Fitting a helical minibinder to a charged site on a nuclease

This site on a nuclease from Eubacteriales posed a problem of mixed chemistry. Acidic and basic side chains lay close together, flanked by loops bearing phenylalanines, so a charge placed to attract one neighbour could easily repel another. The binder was an 84-residue, three-helix minibinder.

Target sequence: MEIKDNYTRRAIVVNVVDGDTVDVDIDLGYYMIARHRVRLLRVNSPEKFGETRQAGFAAKEFTTNELLGKEVFLVSKKTDSFKRWLGEIYYNKDGELRNISDELLKSGNAIEYMV

Starting binder: SNYIITQQEANKLEDEIDELYERAEEKLARKGKNDKKLKSILKILETLRKILKAAKDSPFNPEINMILKIIISIVETLRKIVDQ

Computed backbone of the complex, before any changes:
Amino acid sequence: MEIKDNYTRRAIVVNVVDGDTVDVDIDLGYYMIARHRVRLLRVNSPEKFGETRQAGFAAKEFTTNELLGKEVFLVSKKTDSFKRWLGEIYYNKDGELRNISDELLKSGNAIEYMV
Amino acid sequence: SNYIITQQEANKLEDEIDELYERAEEKLARKGKNDKKLKSILKILETLRKILKAAKDSPFNPEINMILKIIISIVETLRKIVDQ
Repeated sequence: MEIKDNYTRRAIVVNVVDGDTVDVDIDLGYYMIARHRVRLLRVNSPEKFGETRQAGFAAKEFTTNELLGKEVFLVSKKTDSFKRWLGEIYYNKDGELRNISDELLKSGNAIEYMV
Repeated sequence: SNYIITQQEANKLEDEIDELYERAEEKLARKGKNDKKLKSILKILETLRKILKAAKDSPFNPEINMILKIIISIVETLRKIVDQ
């Protein structure tokens, strides 16, 4: 028997803060749920205030439409600065597995960014 | 106090800035768009939000606790002004 150590967890997206940041309820198993704010890897969405307000809200709306309320797969990391949750989020749409960071880039709602 | 700000507290700060910005924007609409004080507050909040995101996105930032405390203090002052 082989036991694999995965950093992938099922989660539900419960809030979208902006285009590149979401709140999720992570299923830890054993009837345990953890709520965390996740910063998406590889993208930076426009700020929702000031000059980029319209583009920032468009990016937030995009992520909301794709993810809010859905069960997703979170592949997460932590960073040293703040031990913030950084990750990739995968979800099913129309029978295809998608990555929200890739969809943000393809739609023009974010730029490539090293987080 | 020299306490360490938690990730949860920083997330609440992020939410508070966004909410205060919306309240200040709404108040500016009611008071007329030439209120220089409210316009300045909106610009400050926008700047603080950008600083907060940049500080959180840094892979290593030994000053992050100090930056967060400064932002918290400024936001508290601005909230009192907006809510008068």

All structures and binding effects described here were computed, and none was measured. Each mutant was built on the incumbent, the best design up to that point, and compared with it. Changes always refer to binder residues.

The first mutant combined K53->G and D57->N in helix 2, and it ranked worse. Binder K53 had formed salt bridges with target D20 and E47 and hydrogen-bonded to target N44, whereas glycine held no steady contact. Asparagine traded the aspartate's salt bridges with target R39 and R84 for a hydrogen bond to R84. The pose also shifted, and the loss could not be assigned to either change alone.

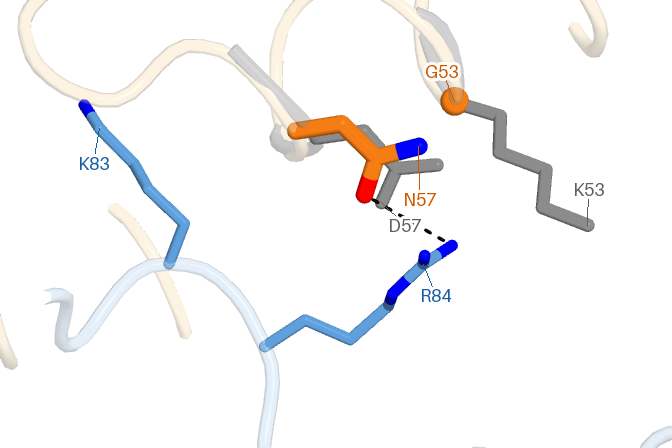
K53->G and D57->N near target K83 and R84, with the old binder laid onto the new pose, old side chains gray, new ones orange and target residues blue. The close-ups each come from a single predicted structure, whose polar contacts are dashed; some don't hold up in repeat predictions, and the text doesn't count them.

With K53->R alone, predicted affinity rose. Arginine kept the lysine's partners and added a salt bridge to target D18, although it still lay near the positive target R39. Its broad guanidinium group probably spanned the cluster of carboxylates better than a single amino group could. This mutant became the incumbent.

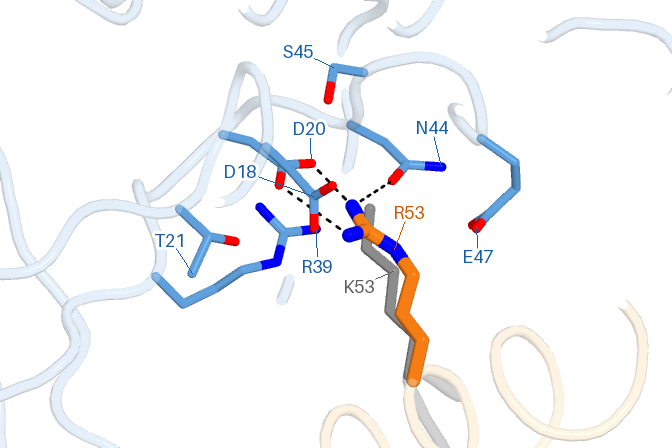
K53->R among target D18, D20, R39, N44 and E47.

F60->M, in the loop after helix 2, left the ranking about level. The phenylalanine had only grazed target S81, while methionine rested against target F82. However, binder I64 lost its packing on F82 and binder D57 its salt bridge to target R39, so gains and losses may have cancelled. The change was not kept.

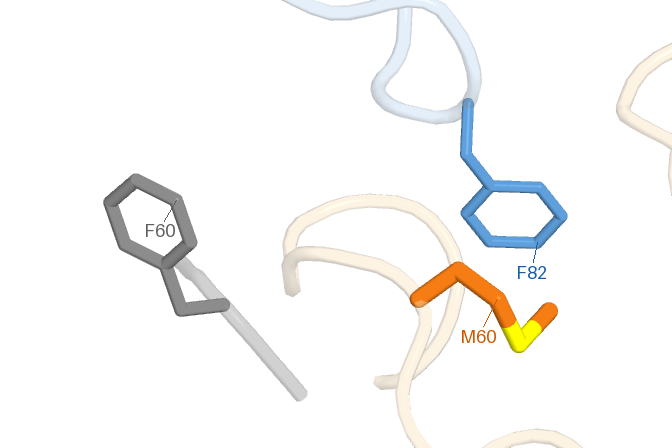
F60->M beside target F82, with the old binder laid onto the new pose.

D57->A ranked far worse. The aspartate's salt bridges to target R39 and R84 gave way to a faint contact with target K83. Nearby, binder K56 lost its hold on target R84, and binder R53 its hydrogen bond to target N44. Alanine apparently offered too little to replace what it removed.

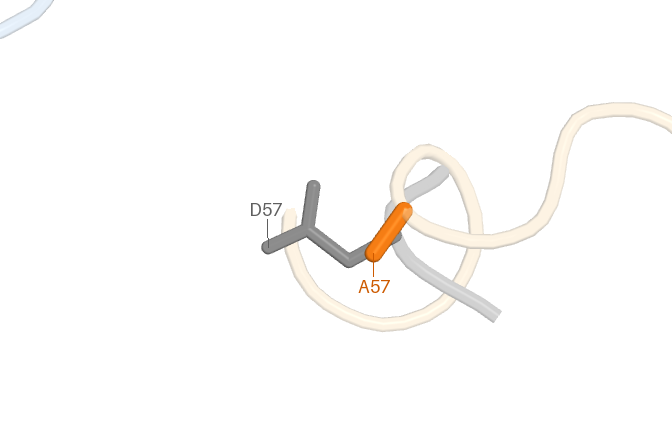
D57->A with the old binder laid onto the new pose and no target residue close enough to draw.

Together, K50->R, K56->L and F60->M were superior by the score. In helix 2, R50 added a salt bridge to the lysine's packing on target E47 and also reached target F49. Leucine at 56 made only light contact with target K83 and R84, but it removed a positive charge from beside R84, which now paired with binder E14 and hydrogen-bonded to binder N11. M60 just brushed target D80. Relief of repulsion was a plausible explanation, though untested on its own, and all three changes were carried forward.

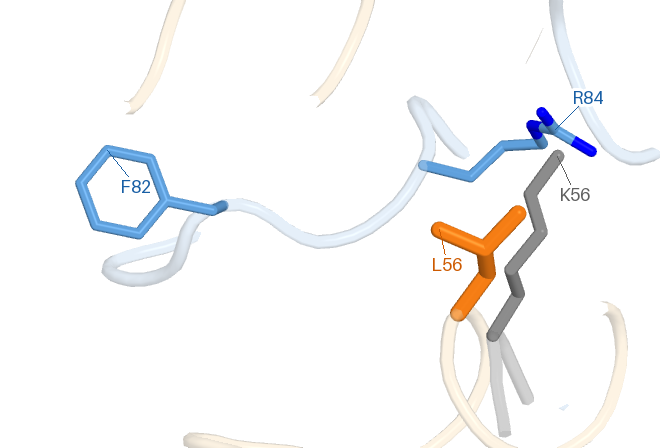
K56->L beside target F82 and R84.

Predicted affinity fell with Y3->W, R53->H and L56->F. Position 3, near the binder's N terminus, had no steady contact with either side chain. F56 packed against target R84, but H53 lost the arginine's salt bridges to target D18 and D20 and its hydrogen bond to target N44. Histidine, shorter and mostly neutral, was the likeliest cause.

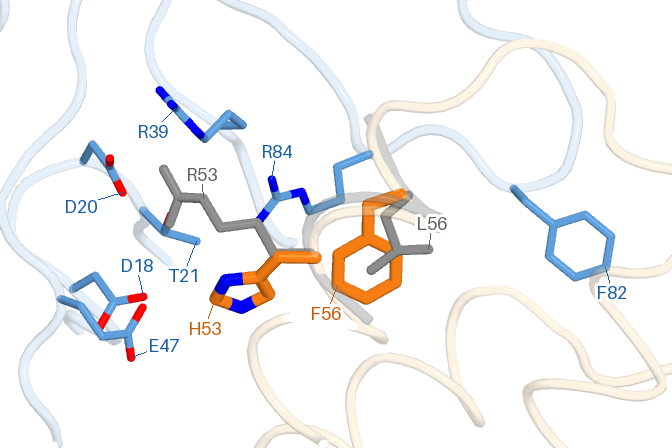
R53->H and L56->F with target D18, D20, E47, F82 and R84.

E46->Q, R49->I and R50->P, all in helix 2, gave a mutant that ranked far worse. The original three residues had all packed against target F49, with R49 also paired to target D18 and R50 to target E47. The mutant could not be placed reliably on the target, so its contacts were unknown. Lost salt bridges and a helix distorted by proline could both have contributed.

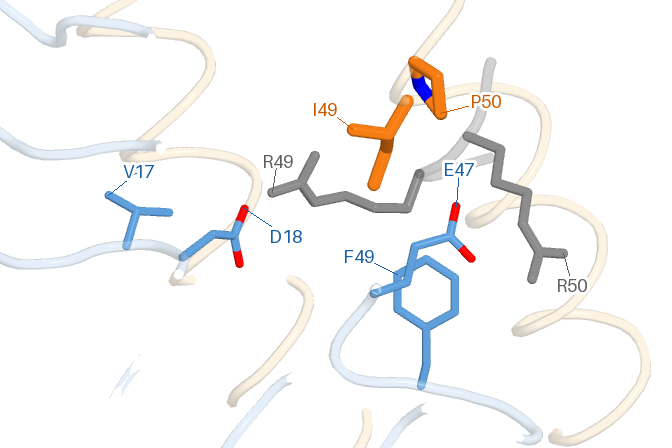
R49->I and R50->P near target V17, D18, E47 and F49, with the mutant laid onto the earlier design's pose.

The helix 1 changes D15->N and E22->D made no real difference to the ranking. N15 hydrogen-bonded to target R37 in place of a salt bridge. The shorter D22 still paired with target R53 but no longer packed on target F57. Both partners remained engaged, which may explain the tolerance, and the incumbent stayed.

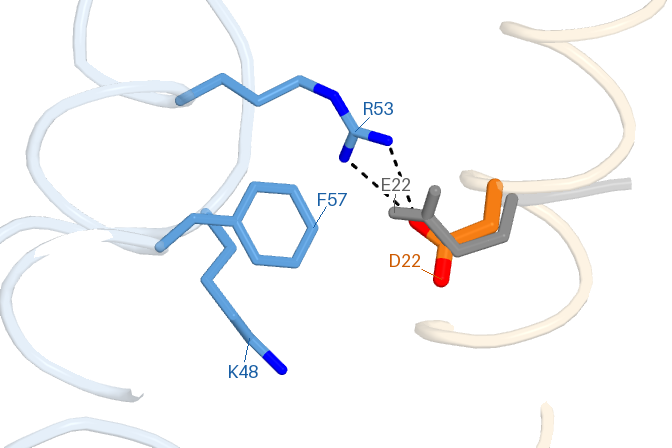
E22->D near target K48, R53 and F57.

N11->Q, also in helix 1, was inferior by the score. Glutamine preserved the packing and backbone hydrogen bond with target R37 but lost the hydrogen bond to target R84. Since the amide chemistry was unchanged, the extra methylene probably put it out of position between the two arginines.

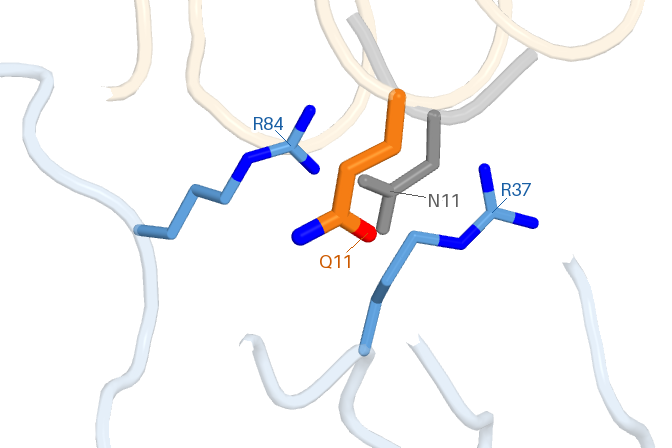
N11->Q with target R37 and R84.

Pairing Q7->R with E14->Y in helix 1 sent predicted affinity sharply down. R7 kept the hydrogen bond to the backbone of target K83 and added packing on target F82. Y14 lay against target V17 and hydrogen-bonded to target D18, but the glutamate's salt bridges to target R37 and R84 were gone. Removing an acid and adding a base probably both suited this positive patch poorly.

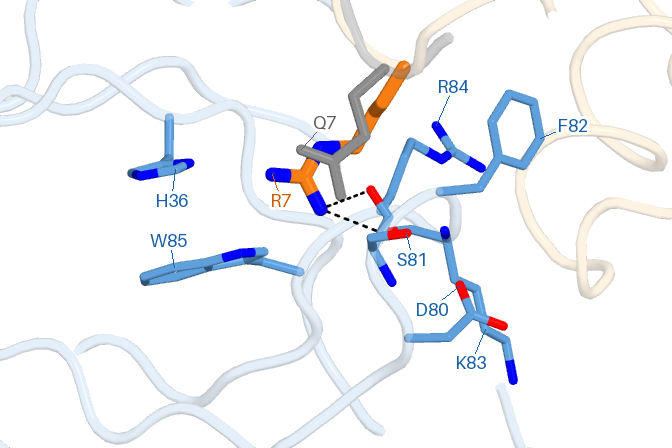
Q7->R beside target H36, F82, K83, R84 and W85.

A mutant carrying Y3->R, Q7->M and S58->M ranked about the same and was not adopted. Position 3 still made no steady contact, and loop position 58 lost only a marginal one with target K83. M7 exchanged the hydrogen bond to that residue's backbone for packing on target K83 and R84, perhaps an even trade.

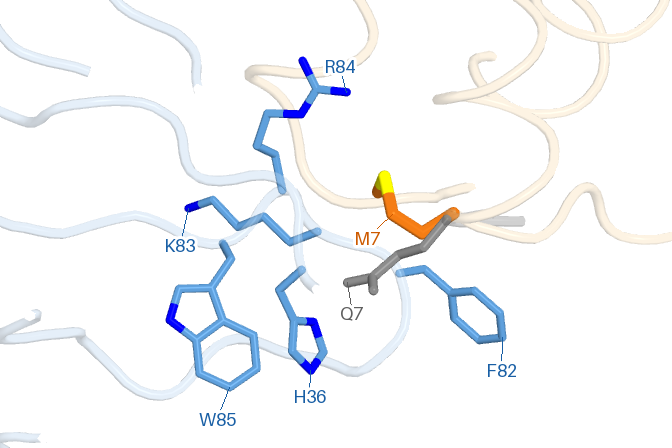
Q7->M beside target H36, F82, K83, R84 and W85.

E14->Q, R53->K and L56->M together ranked worse. Q14 retained only a hydrogen bond to target R37 in place of the salt bridges to R37 and R84. K53 paired with target D20 and E47 but missed target D18, and M56 packed on target R84. The result agreed with the earlier advantage of arginine at 53, though the neutralized position 14 may have mattered too.

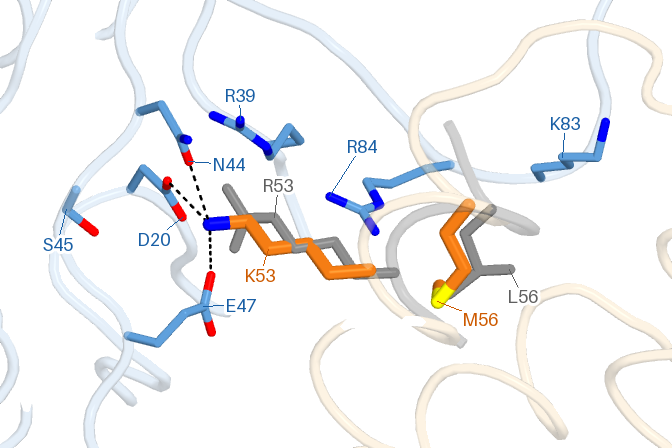
R53->K and L56->M with target D20, N44, E47, K83 and R84.

L56->A with D57->K was far inferior by the score. A56 packed against target F82, where leucine had lightly touched target K83 and R84. In this incumbent, binder D57 had only grazed target R39 and K83. Lysine reached target Y113 but brought a positive charge close to R39, and that repulsion was a likely part of the penalty.

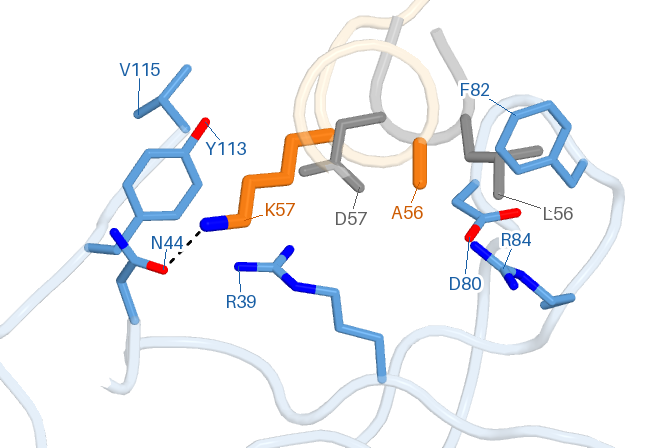
L56->A and D57->K with target R39, F82, R84, Y113 and V115.

For I17->M with D57->L, predicted affinity rose. Position 17 in helix 1 had no steady target contact before or after. L57 replaced the loosely engaged aspartate and packed on target V115. Binder Q7 and A10 regained their packing on target F82, while binder R50 let go of target E47 and F49. Leucine may have supplied a nonpolar contact beyond alanine's reach without lysine's charge, although an indirect effect of M17 could not be excluded. Both changes passed into the incumbent.

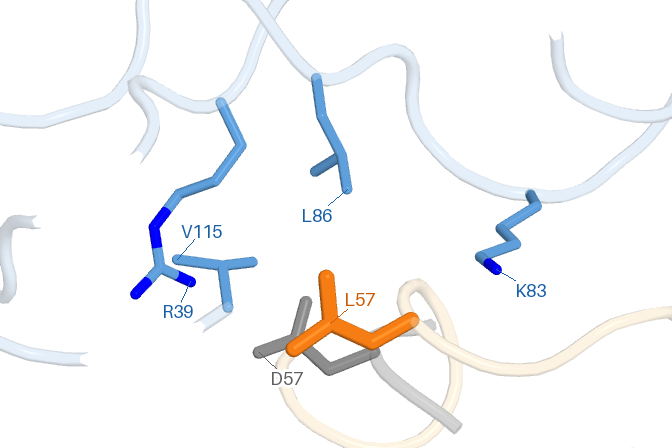
D57->L among target R39, K83, L86 and V115.

Q7->F, E14->N and A55->R ranked far worse. F7 packed on target F82 and R84 but could not make the glutamine's hydrogen bonds to the backbone of target F82 and K83. N14 gave up the salt bridges to target R37 and R84, and binder N11 lost its hydrogen bonds to the same arginines. Position 55 in helix 2 hardly met target F82 either way. The polar network along helix 1 seemed to have come apart.

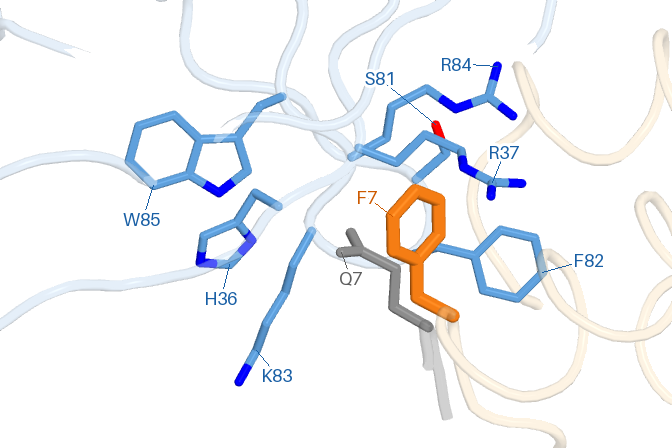
Q7->F beside target R37, F82, K83, R84 and W85.

With L68->M in helix 3, predicted affinity fell. Leucine had packed against target F82, whereas methionine made no steady contact, and binder A10 and L56 lost the ring as well. The branched leucine probably helped shape the pocket that held it.

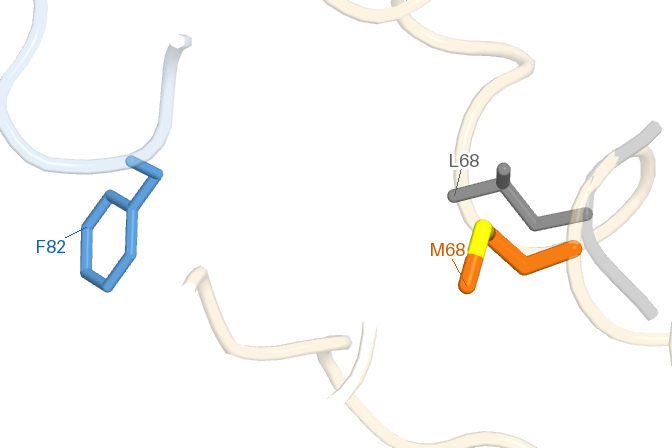
L68->M beside target F82.

The best design overall was therefore the incumbent carrying I17->M, K50->R, K53->R, K56->L, D57->L and F60->M. It ranked far better than the start, and its interface was predicted with confidence.

Final binder: SNYIITQQEANKLEDEMDELYERAEEKLARKGKNDKKLKSILKILETLRRILRAALLSPMNPEINMILKIIISIVETLRKIVDQ

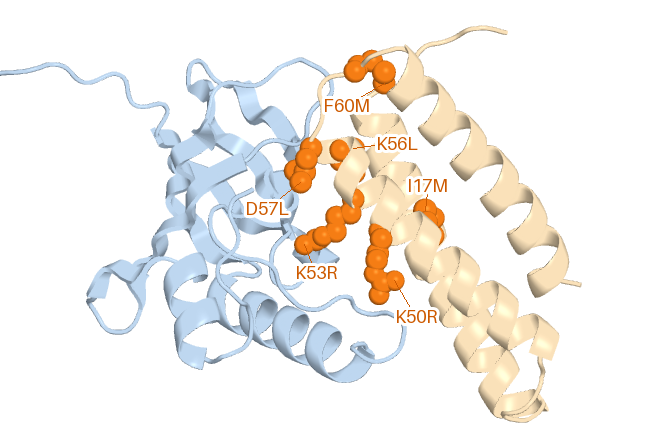
The whole final complex, with the target pale blue, the binder pale orange and side chains that differ from the start as orange spheres.

For this target, the predictions favored arginine at binder position 53, facing target D18, D20 and E47. They also favored N11 and an acidic E14 against target R37 and R84. Every mutant that replaced E14 ranked lower, although each carried other changes. Target F82 sat in a largely nonpolar pocket of binder Q7, A10, L56, M60, I64 and L68, with Q7 also hydrogen-bonding to the target backbone. Binder Y21, E46 and R49 covered target F49, and an acid at binder 22 met target R53.

At binder 57, the predictions supported either an aspartate facing the target's arginines or, alongside M17, a leucine reaching target V115. They argued against alanine there, glutamine at 11 and methionine at 68. Less directly, they disfavored added positive charge near target R37, R39 and R84, short side chains at binder 53, and proline within helix 2.